# A 65-residue minibinder against a nuclear transport factor 2 family protein

The starting design lay against its target, a nuclear transport factor 2 family protein from an unclassified Neptuniibacter, using its second and third helices.

Target (possibly one domain of the protein): MDNWLSEYALALSQLNSENLSELSMHLADEVEFRDPFTHTFTHAEFIQVLDDMFNRLDDVRFDIHSHIQSDHMGVLQWTFYASNKYTGEIKFDGMSQVFADQEGKVTYHCDYWDASALMEKVPLMGRVIGFMRKRMSHQKAQV

Starting binder: GITFDEFIAFAERAAARTSNPFFRLFYEASRDVARWLKANGGDPDDEDFQFFADFVRFFARRNPQ

The two are predicted to dock like this:
């Protein structure tokens, strides 16, 4: 009954800054990881991305609501939670596409989520986005 | 921590390097925020500026083009 996706989903749901090495047992050496900000090609790089996340954010957790496996491919549906004194509370939904090899080691993991959910929380980013929008819109003078 | 001038130089290099016109606009707007802060006596050690500068550098590192 248990399969590689269910075991991977459990590991992700229990992930914290102290147990990243336990996730390593589910990953192929050349695992490709992708999200809106990041693209890595090795196990060590992916673990580093996760470690950086836990170092920069507080109360990080993935709440994995469901998963669907079709042979070597899996889909996870989750909510991400975190906080930071600069951003406040961060919460957004997302999905992951995951592939595994014949041994059940994850070889590909791509997170799909709306990057604006994070960017809008970054200090000063509203001013940056305001400049960009104004210039891109060719805003007409007060007419 | 990064200074306003160091960040401004970084953002100018990132703007010059990218072939993506939206990223270029983003880097130029980010530079202009830092220029405004500097011109108005902002403190570069302000934690909000430091977090913002770190985020822009992270973004540039992950999107080299």

Helix 2 rested on a largely hydrophobic stretch of the target from Met119 to Met136. Helix 3 ran from the target's Lys85 and Tyr86, past Pro123 and Leu124, to Phe37 and Thr38. Nothing was measured here: all structures and outcomes came from a structure prediction model. Each mutant was built on the best design so far, the current lead, and compared with it.

## The face of helix 3

The binder bearing phenylalanine 51 to arginine and arginine 62 to lysine was predicted to engage the target far less tightly than the starting design. Phe51 had nestled among the target's Asn84, Tyr86, Thr87, Val122 and Pro123, while Arg62 lay against Thr38. The mutant had no reliable pose. Putting a charge in that partly hydrophobic site was plausibly costly, but the two mutations could not be separated, and both were dropped.

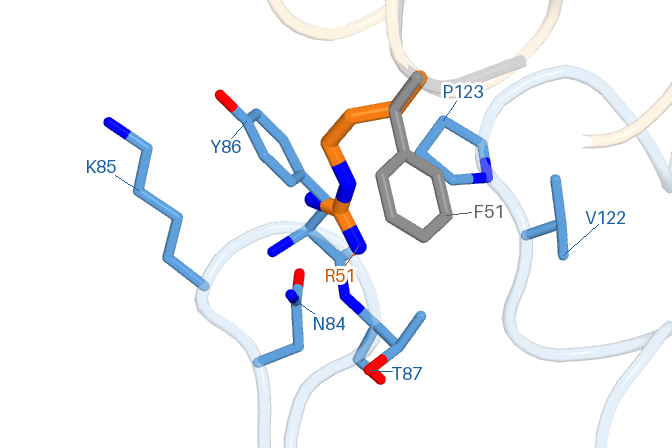
Phenylalanine 51 to arginine, overlaid on the earlier pose near target Tyr86, Val122 and Pro123, with the old side chain gray, the new one orange and target residues blue. Each close-up shows one of several predicted models, with close polar atoms joined by dashes; some don't hold up in repeat predictions, and the text doesn't count them.

With phenylalanine 52 to leucine, the binder appeared to bind less tightly in the model. Phe52 had covered the target's Leu124, Met125 and Val128. The smaller leucine may have filled that patch less well, though the pose was too uncertain to tell. Phenylalanine stayed.

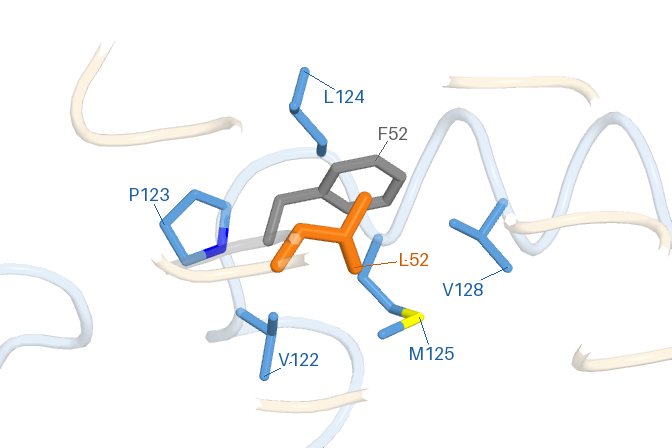
Phenylalanine 52 to leucine beside target Leu124, Met125 and Val128.

For the binder carrying arginine 62 to tyrosine, the predicted association was favored over the current lead. Arginine had packed only on the target's Thr38. Tyrosine also reached Thr40, Gln48, Val49 and Asp52, hydrogen bonding to Asp52 and the Gln48 backbone, while its own backbone bonded to that of His39. A ring with a polar tip seemed well suited to this mixed surface. The binder's Arg61 also gained a salt bridge to target Asp52, and its Phe55 reached Leu118. This became the lead.

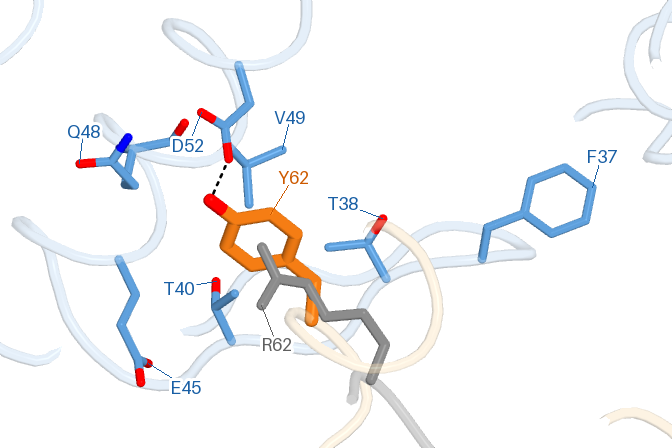
Arginine 62 to tyrosine among target Thr38, Thr40, Gln48, Val49 and Asp52.

The mutant bearing phenylalanine 59 to methionine was predicted to engage the target more tightly than the current lead. Both side chains packed on the target's Phe37, and the binder's Pro64 now touched His39. Flexible methionine may have let this end settle more comfortably, although the contacts changed little. Met59 was carried forward.

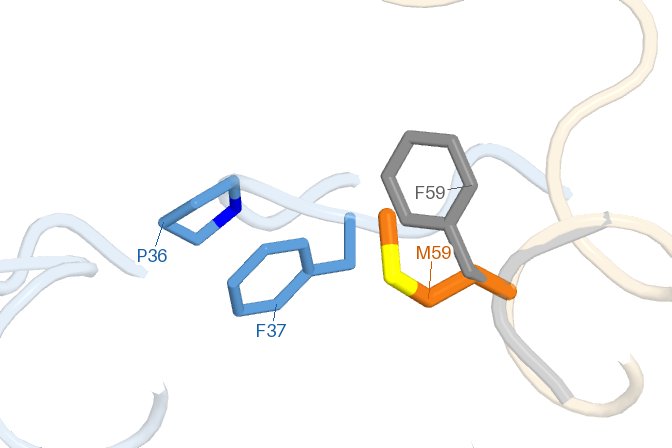
Phenylalanine 59 to methionine next to target Pro36 and Phe37.

## Helix 2 and the flanking salt bridges

With phenylalanine 22 to methionine, the binder appeared to bind about as tightly in the model. The ring had rested on the target's Met132, whereas methionine only grazed Met132 and Met136. That contact probably contributed little, and the lead was unchanged.

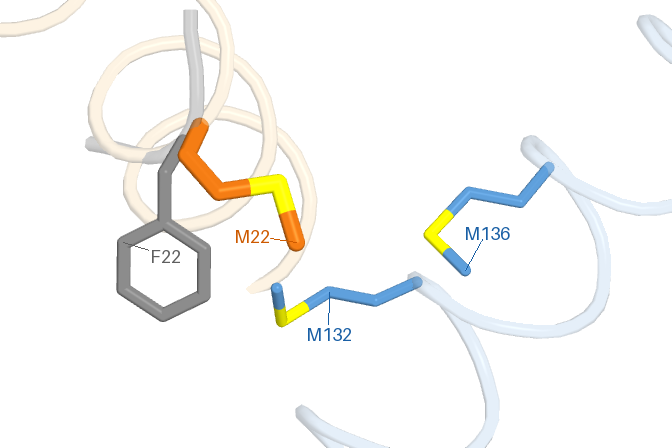
Phenylalanine 22 to methionine near target Met132 and Met136.

For the binder carrying aspartate 54 to proline, the computed association was disfavored relative to the current lead. Asp54 had formed a salt bridge with the target's Arg56, while proline made no lasting contact. Proline also lacks the backbone NH that a helix needs, so distortion of helix 3 may have added to the loss. New packing on the target's Leu124 and Met119 did not compensate, and aspartate stayed.

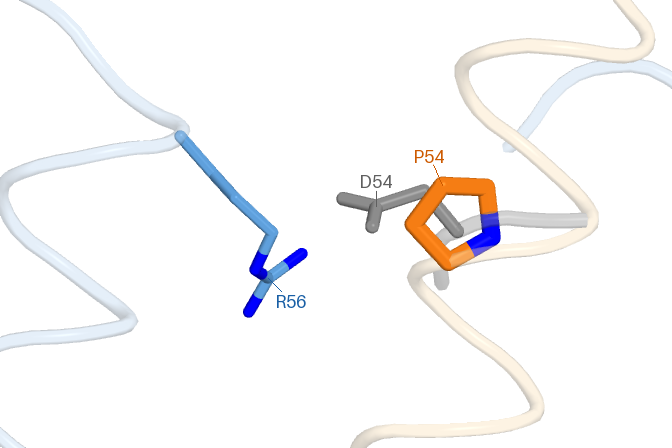
Aspartate 54 to proline opposite target Arg56.

The binder bearing tryptophan 36 to glutamate and glutamate 47 to proline was expected to engage the target about as tightly as the current lead. Position 36 traded packing on the target's Arg127 for a salt bridge with it, plus contact with Phe131. Position 47 still touched the target's Tyr86 but lost its hydrogen bond there and its salt bridge to Lys85. The effects may have cancelled, or both may have been small. Neither mutation was kept.

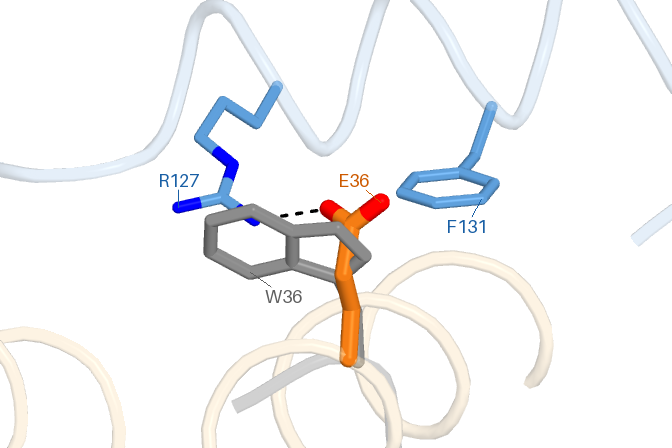
Tryptophan 36 to glutamate beside target Arg127 and Phe131.

With serine 30 to tryptophan and glutamate 47 to tryptophan, the modelled binder appeared to bind far less tightly. Ser30 had only brushed the target's Val128, and Trp30 pressed on both it and Met125. Trp47 packed on target Tyr86 and Pro123 but gave up glutamate's polar bonds. Meanwhile the binder's Phe51 lost Tyr86 and its Phe52 lost Met125, suggesting that the new rings crowded out existing ones. The pair was discarded.

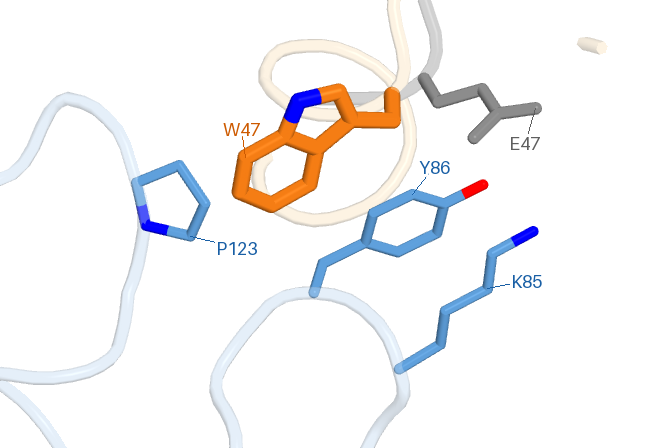
Glutamate 47 to tryptophan near target Lys85, Tyr86 and Pro123.

## Along helix 3 and into the tail

For phenylalanine 52 to leucine, now tried alongside Tyr62 and Met59, the predicted association was on par with the current lead. Leucine held the target's Leu124 and Val128 but not Met125, and the binder's Val33 and Phe49 slipped off Leu124. Since the same mutation had hurt the starting design, the improved far end of helix 3 may have made this patch less critical. Phe52 was retained.

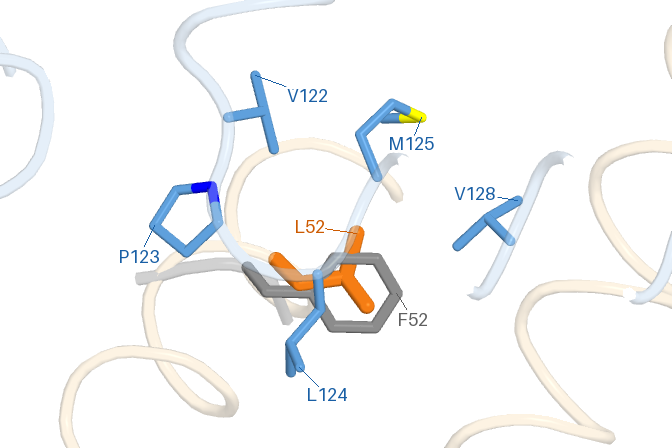
Phenylalanine 52 to leucine against target Leu124, Met125 and Val128.

The mutant bearing arginine 61 to lysine was predicted to engage the target about as tightly as the current lead. Lysine preserved the salt bridge to the target's Asp52, so either positive side chain seemed adequate. The lead kept arginine.

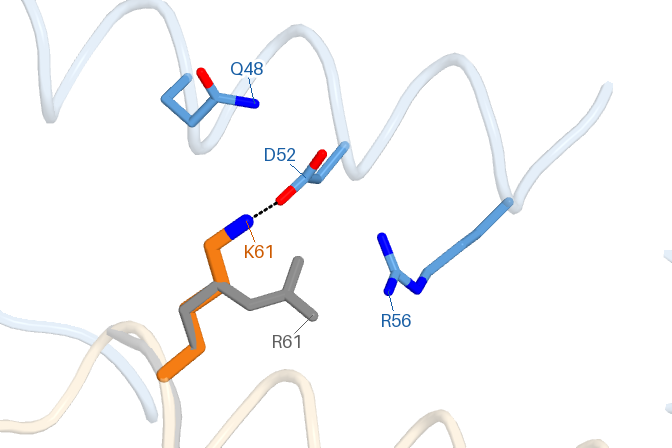
Arginine 61 to lysine near target Gln48, Asp52 and Arg56.

With phenylalanine 49 to tyrosine, the binder appeared to bind just as tightly in the model. Packing on the target's Leu124 dwindled to a light touch, which suggested a peripheral contact. The mutation was not adopted.

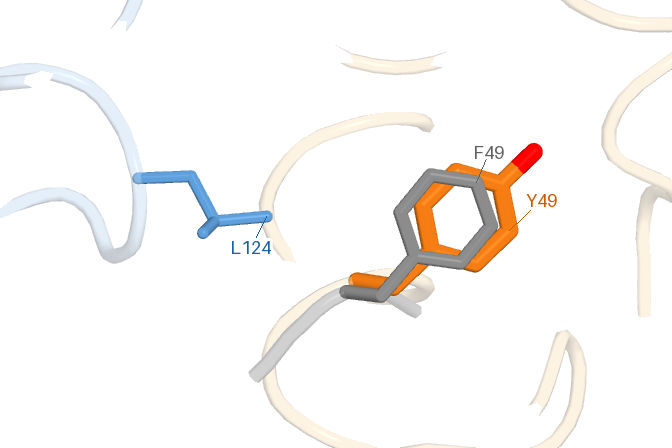
Phenylalanine 49 to tyrosine beside target Leu124.

For the binder carrying tyrosine 62 to glutamine, the computed association was strongly disfavored relative to the current lead. Glutamine merely skimmed the target's Phe37 and Thr38, and the hydrogen bonds to His39 and Asp52 disappeared. The binder's Asp54, Phe55 and Phe58 lost packing too, as if the ring had been steadying the helix on the target. Tyrosine stayed.

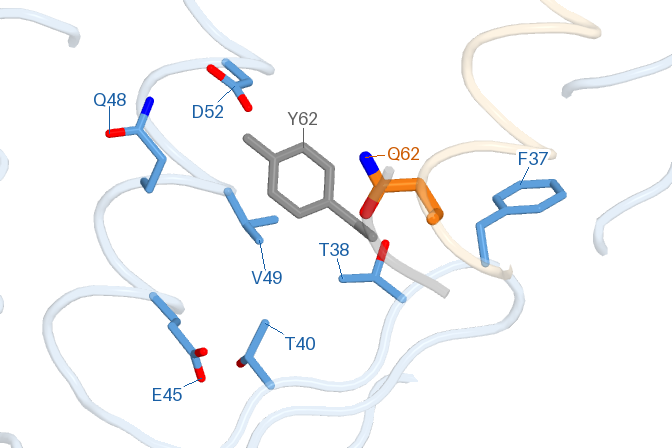
Tyrosine 62 to glutamine with target Phe37, Thr38, Val49 and Asp52.

The binder bearing aspartate 48 to glutamate and asparagine 63 to methionine was predicted to engage the target more tightly than the current lead. Glu48 packed on the target's Pro123 as aspartate had. Met63, in the tail, gave up asparagine's hydrogen bond to the target's Phe37 backbone and hardly touched that residue. Elsewhere the binder's Phe26, Phe52 and Tyr62 picked up Met119, Pro123 and Thr40 respectively, while Phe55 left Phe37 and Tyr62 stopped packing on Asp52. Glutamate's greater helix propensity may have helped, but the contacts offered no clear explanation and neither mutation was tested alone. Both entered the lead.

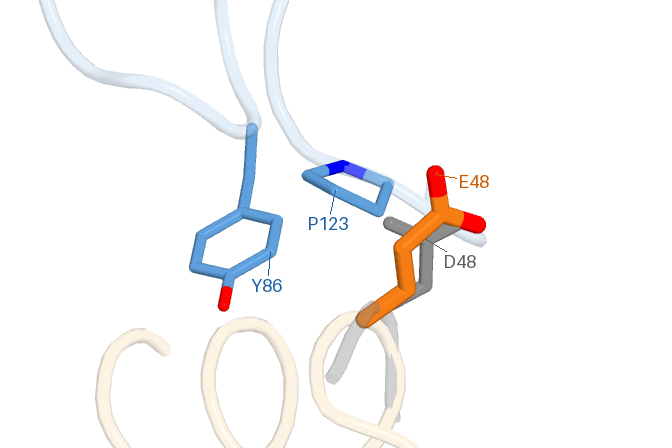
Aspartate 48 to glutamate near target Tyr86 and Pro123.

With tyrosine 62 to threonine, the modelled binder appeared to bind far less tightly. Threonine kept the target's Thr38 and hydrogen bonded to the Phe37 backbone, but lost Thr40, Val49, His39 and Asp52. It was probably too short to span the site, and the binder's Phe58 also came away from target Asp52 and Arg56. The mutant was set aside.

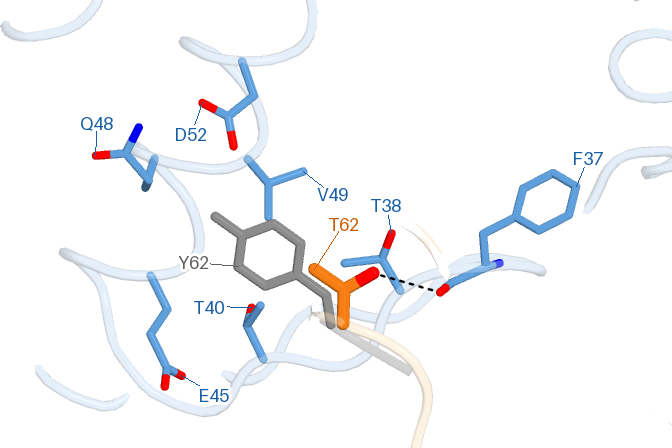
Tyrosine 62 to threonine with target Phe37, Thr38, Thr40, Val49 and Asp52.

For the binder carrying alanine 34 to valine and proline 64 to arginine, the predicted association was on par with the current lead. Position 34 made no consistent target contact either way. Pro64 had lain across the target's Phe37, Thr38 and His39, and arginine moved to Phe41 instead, hinting at an adaptable tail. Neither mutation was carried forward.

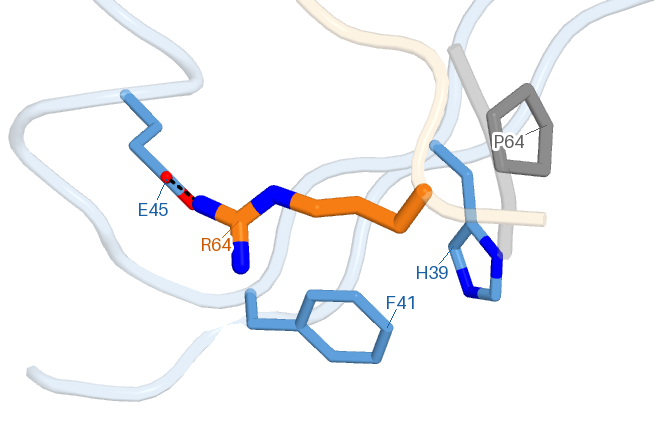
Proline 64 to arginine near target His39, Phe41 and Glu45, with the old binder overlaid on the new pose.

The mutant bearing tyrosine 62 to lysine was expected to engage the target far less tightly than the current lead. Lysine packed only on the target's Thr38, much as the original arginine had, and formed no salt bridge with Asp52. Length and charge apparently could not replace the ring and hydroxyl, so Tyr62 remained.

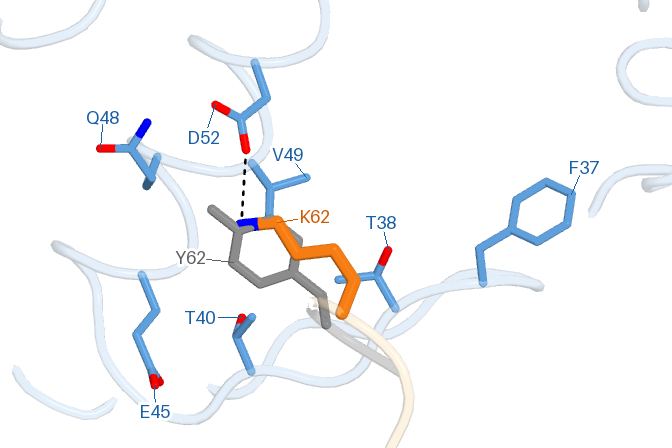
Tyrosine 62 to lysine with target Thr38, Thr40, Val49 and Asp52.

## Helix 2 and the tail side of the interface

With phenylalanine 23 to leucine, the binder appeared to bind about as tightly in the model. Phe23 had only grazed the target's Pro36 and Phe37, so leucine's lack of contact probably mattered little. Nearby packing was reshuffled, and the lead was unchanged.

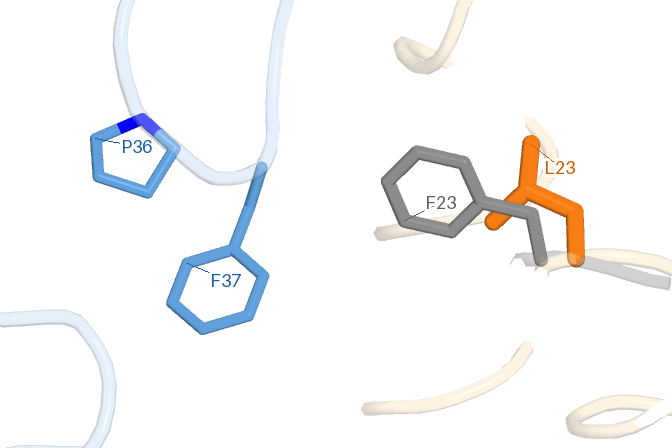
Phenylalanine 23 to leucine near target Pro36 and Phe37.

For proline 64 to arginine on its own, the computed association was on par with the current lead. Arginine just brushed the target's His39, so proline's packing on Phe37, Thr38 and His39 looked dispensable. With nothing gained, proline stayed.

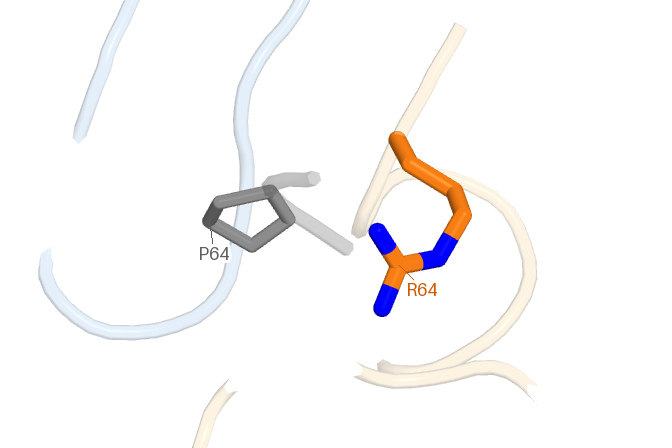
Proline 64 to arginine, with the old binder overlaid on the new pose and no target residue close enough to draw.

The binder bearing alanine 29 to methionine and arginine 61 to tyrosine was predicted to engage the target far less tightly than the current lead. Met29 touched the same target residues as alanine: Val128, Phe131 and Met132. Its bulk may have pushed helix 2 outward, since the binder's Glu28 lost packing on Arg135 and its Asp32 lost a salt bridge there. Tyr61 forfeited the salt bridge to target Asp52. Either mutation could have been responsible, and both were dropped.

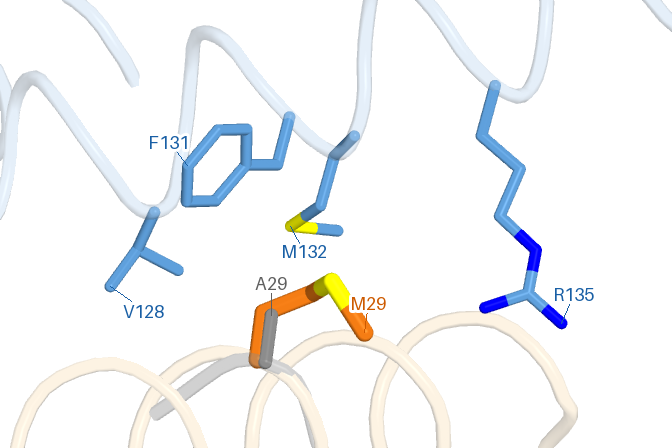
Alanine 29 to methionine against target Val128, Phe131, Met132 and Arg135.

## The whole interface

The best design combined arginine 62 to tyrosine, phenylalanine 59 to methionine, aspartate 48 to glutamate and asparagine 63 to methionine. It had a confidently modelled interface and was predicted to bind far better than the start.

Final binder: GITFDEFIAFAERAAARTSNPFFRLFYEASRDVARWLKANGGDPDDEEFQFFADFVRFMARYMPQ

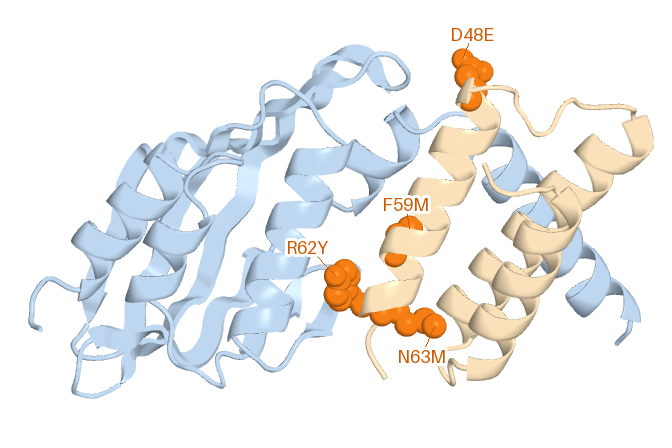
The final complex, with the target pale blue, the binder pale orange and the side chains that differ from the start as orange spheres.

The predictions most clearly favored tyrosine at binder position 62, packing on the target's Thr38, Thr40 and Val49 and hydrogen bonding to Asp52. Arginine was poorer there, and glutamine, threonine and lysine much poorer. They also favored methionine over phenylalanine at 59, and Glu48 with Met63 as a pair.

The hydrophobic center of the modelled interface came from the binder's Phe51, Phe52 and Phe55 around target Val122 to Met125, and its Leu25, Phe26, Ala29 and Val33 along the helix bearing Val128, Phe131 and Met132, though few of these were tested singly. Around it, the favored designs matched charges: Asp54 to the target's Arg56, a positive residue at 61 to Asp52, and Glu28 and Asp32 to Arg135. Binder positions 22, 23, 49 and 64 tolerated the substitutions tried.

The predictions argued against losing Tyr62 or placing proline at 54. More tentatively, because these came only in paired mutations, they argued against a charge at 51, added bulk at 29, 30 or 47, and removing the positive charge at 61.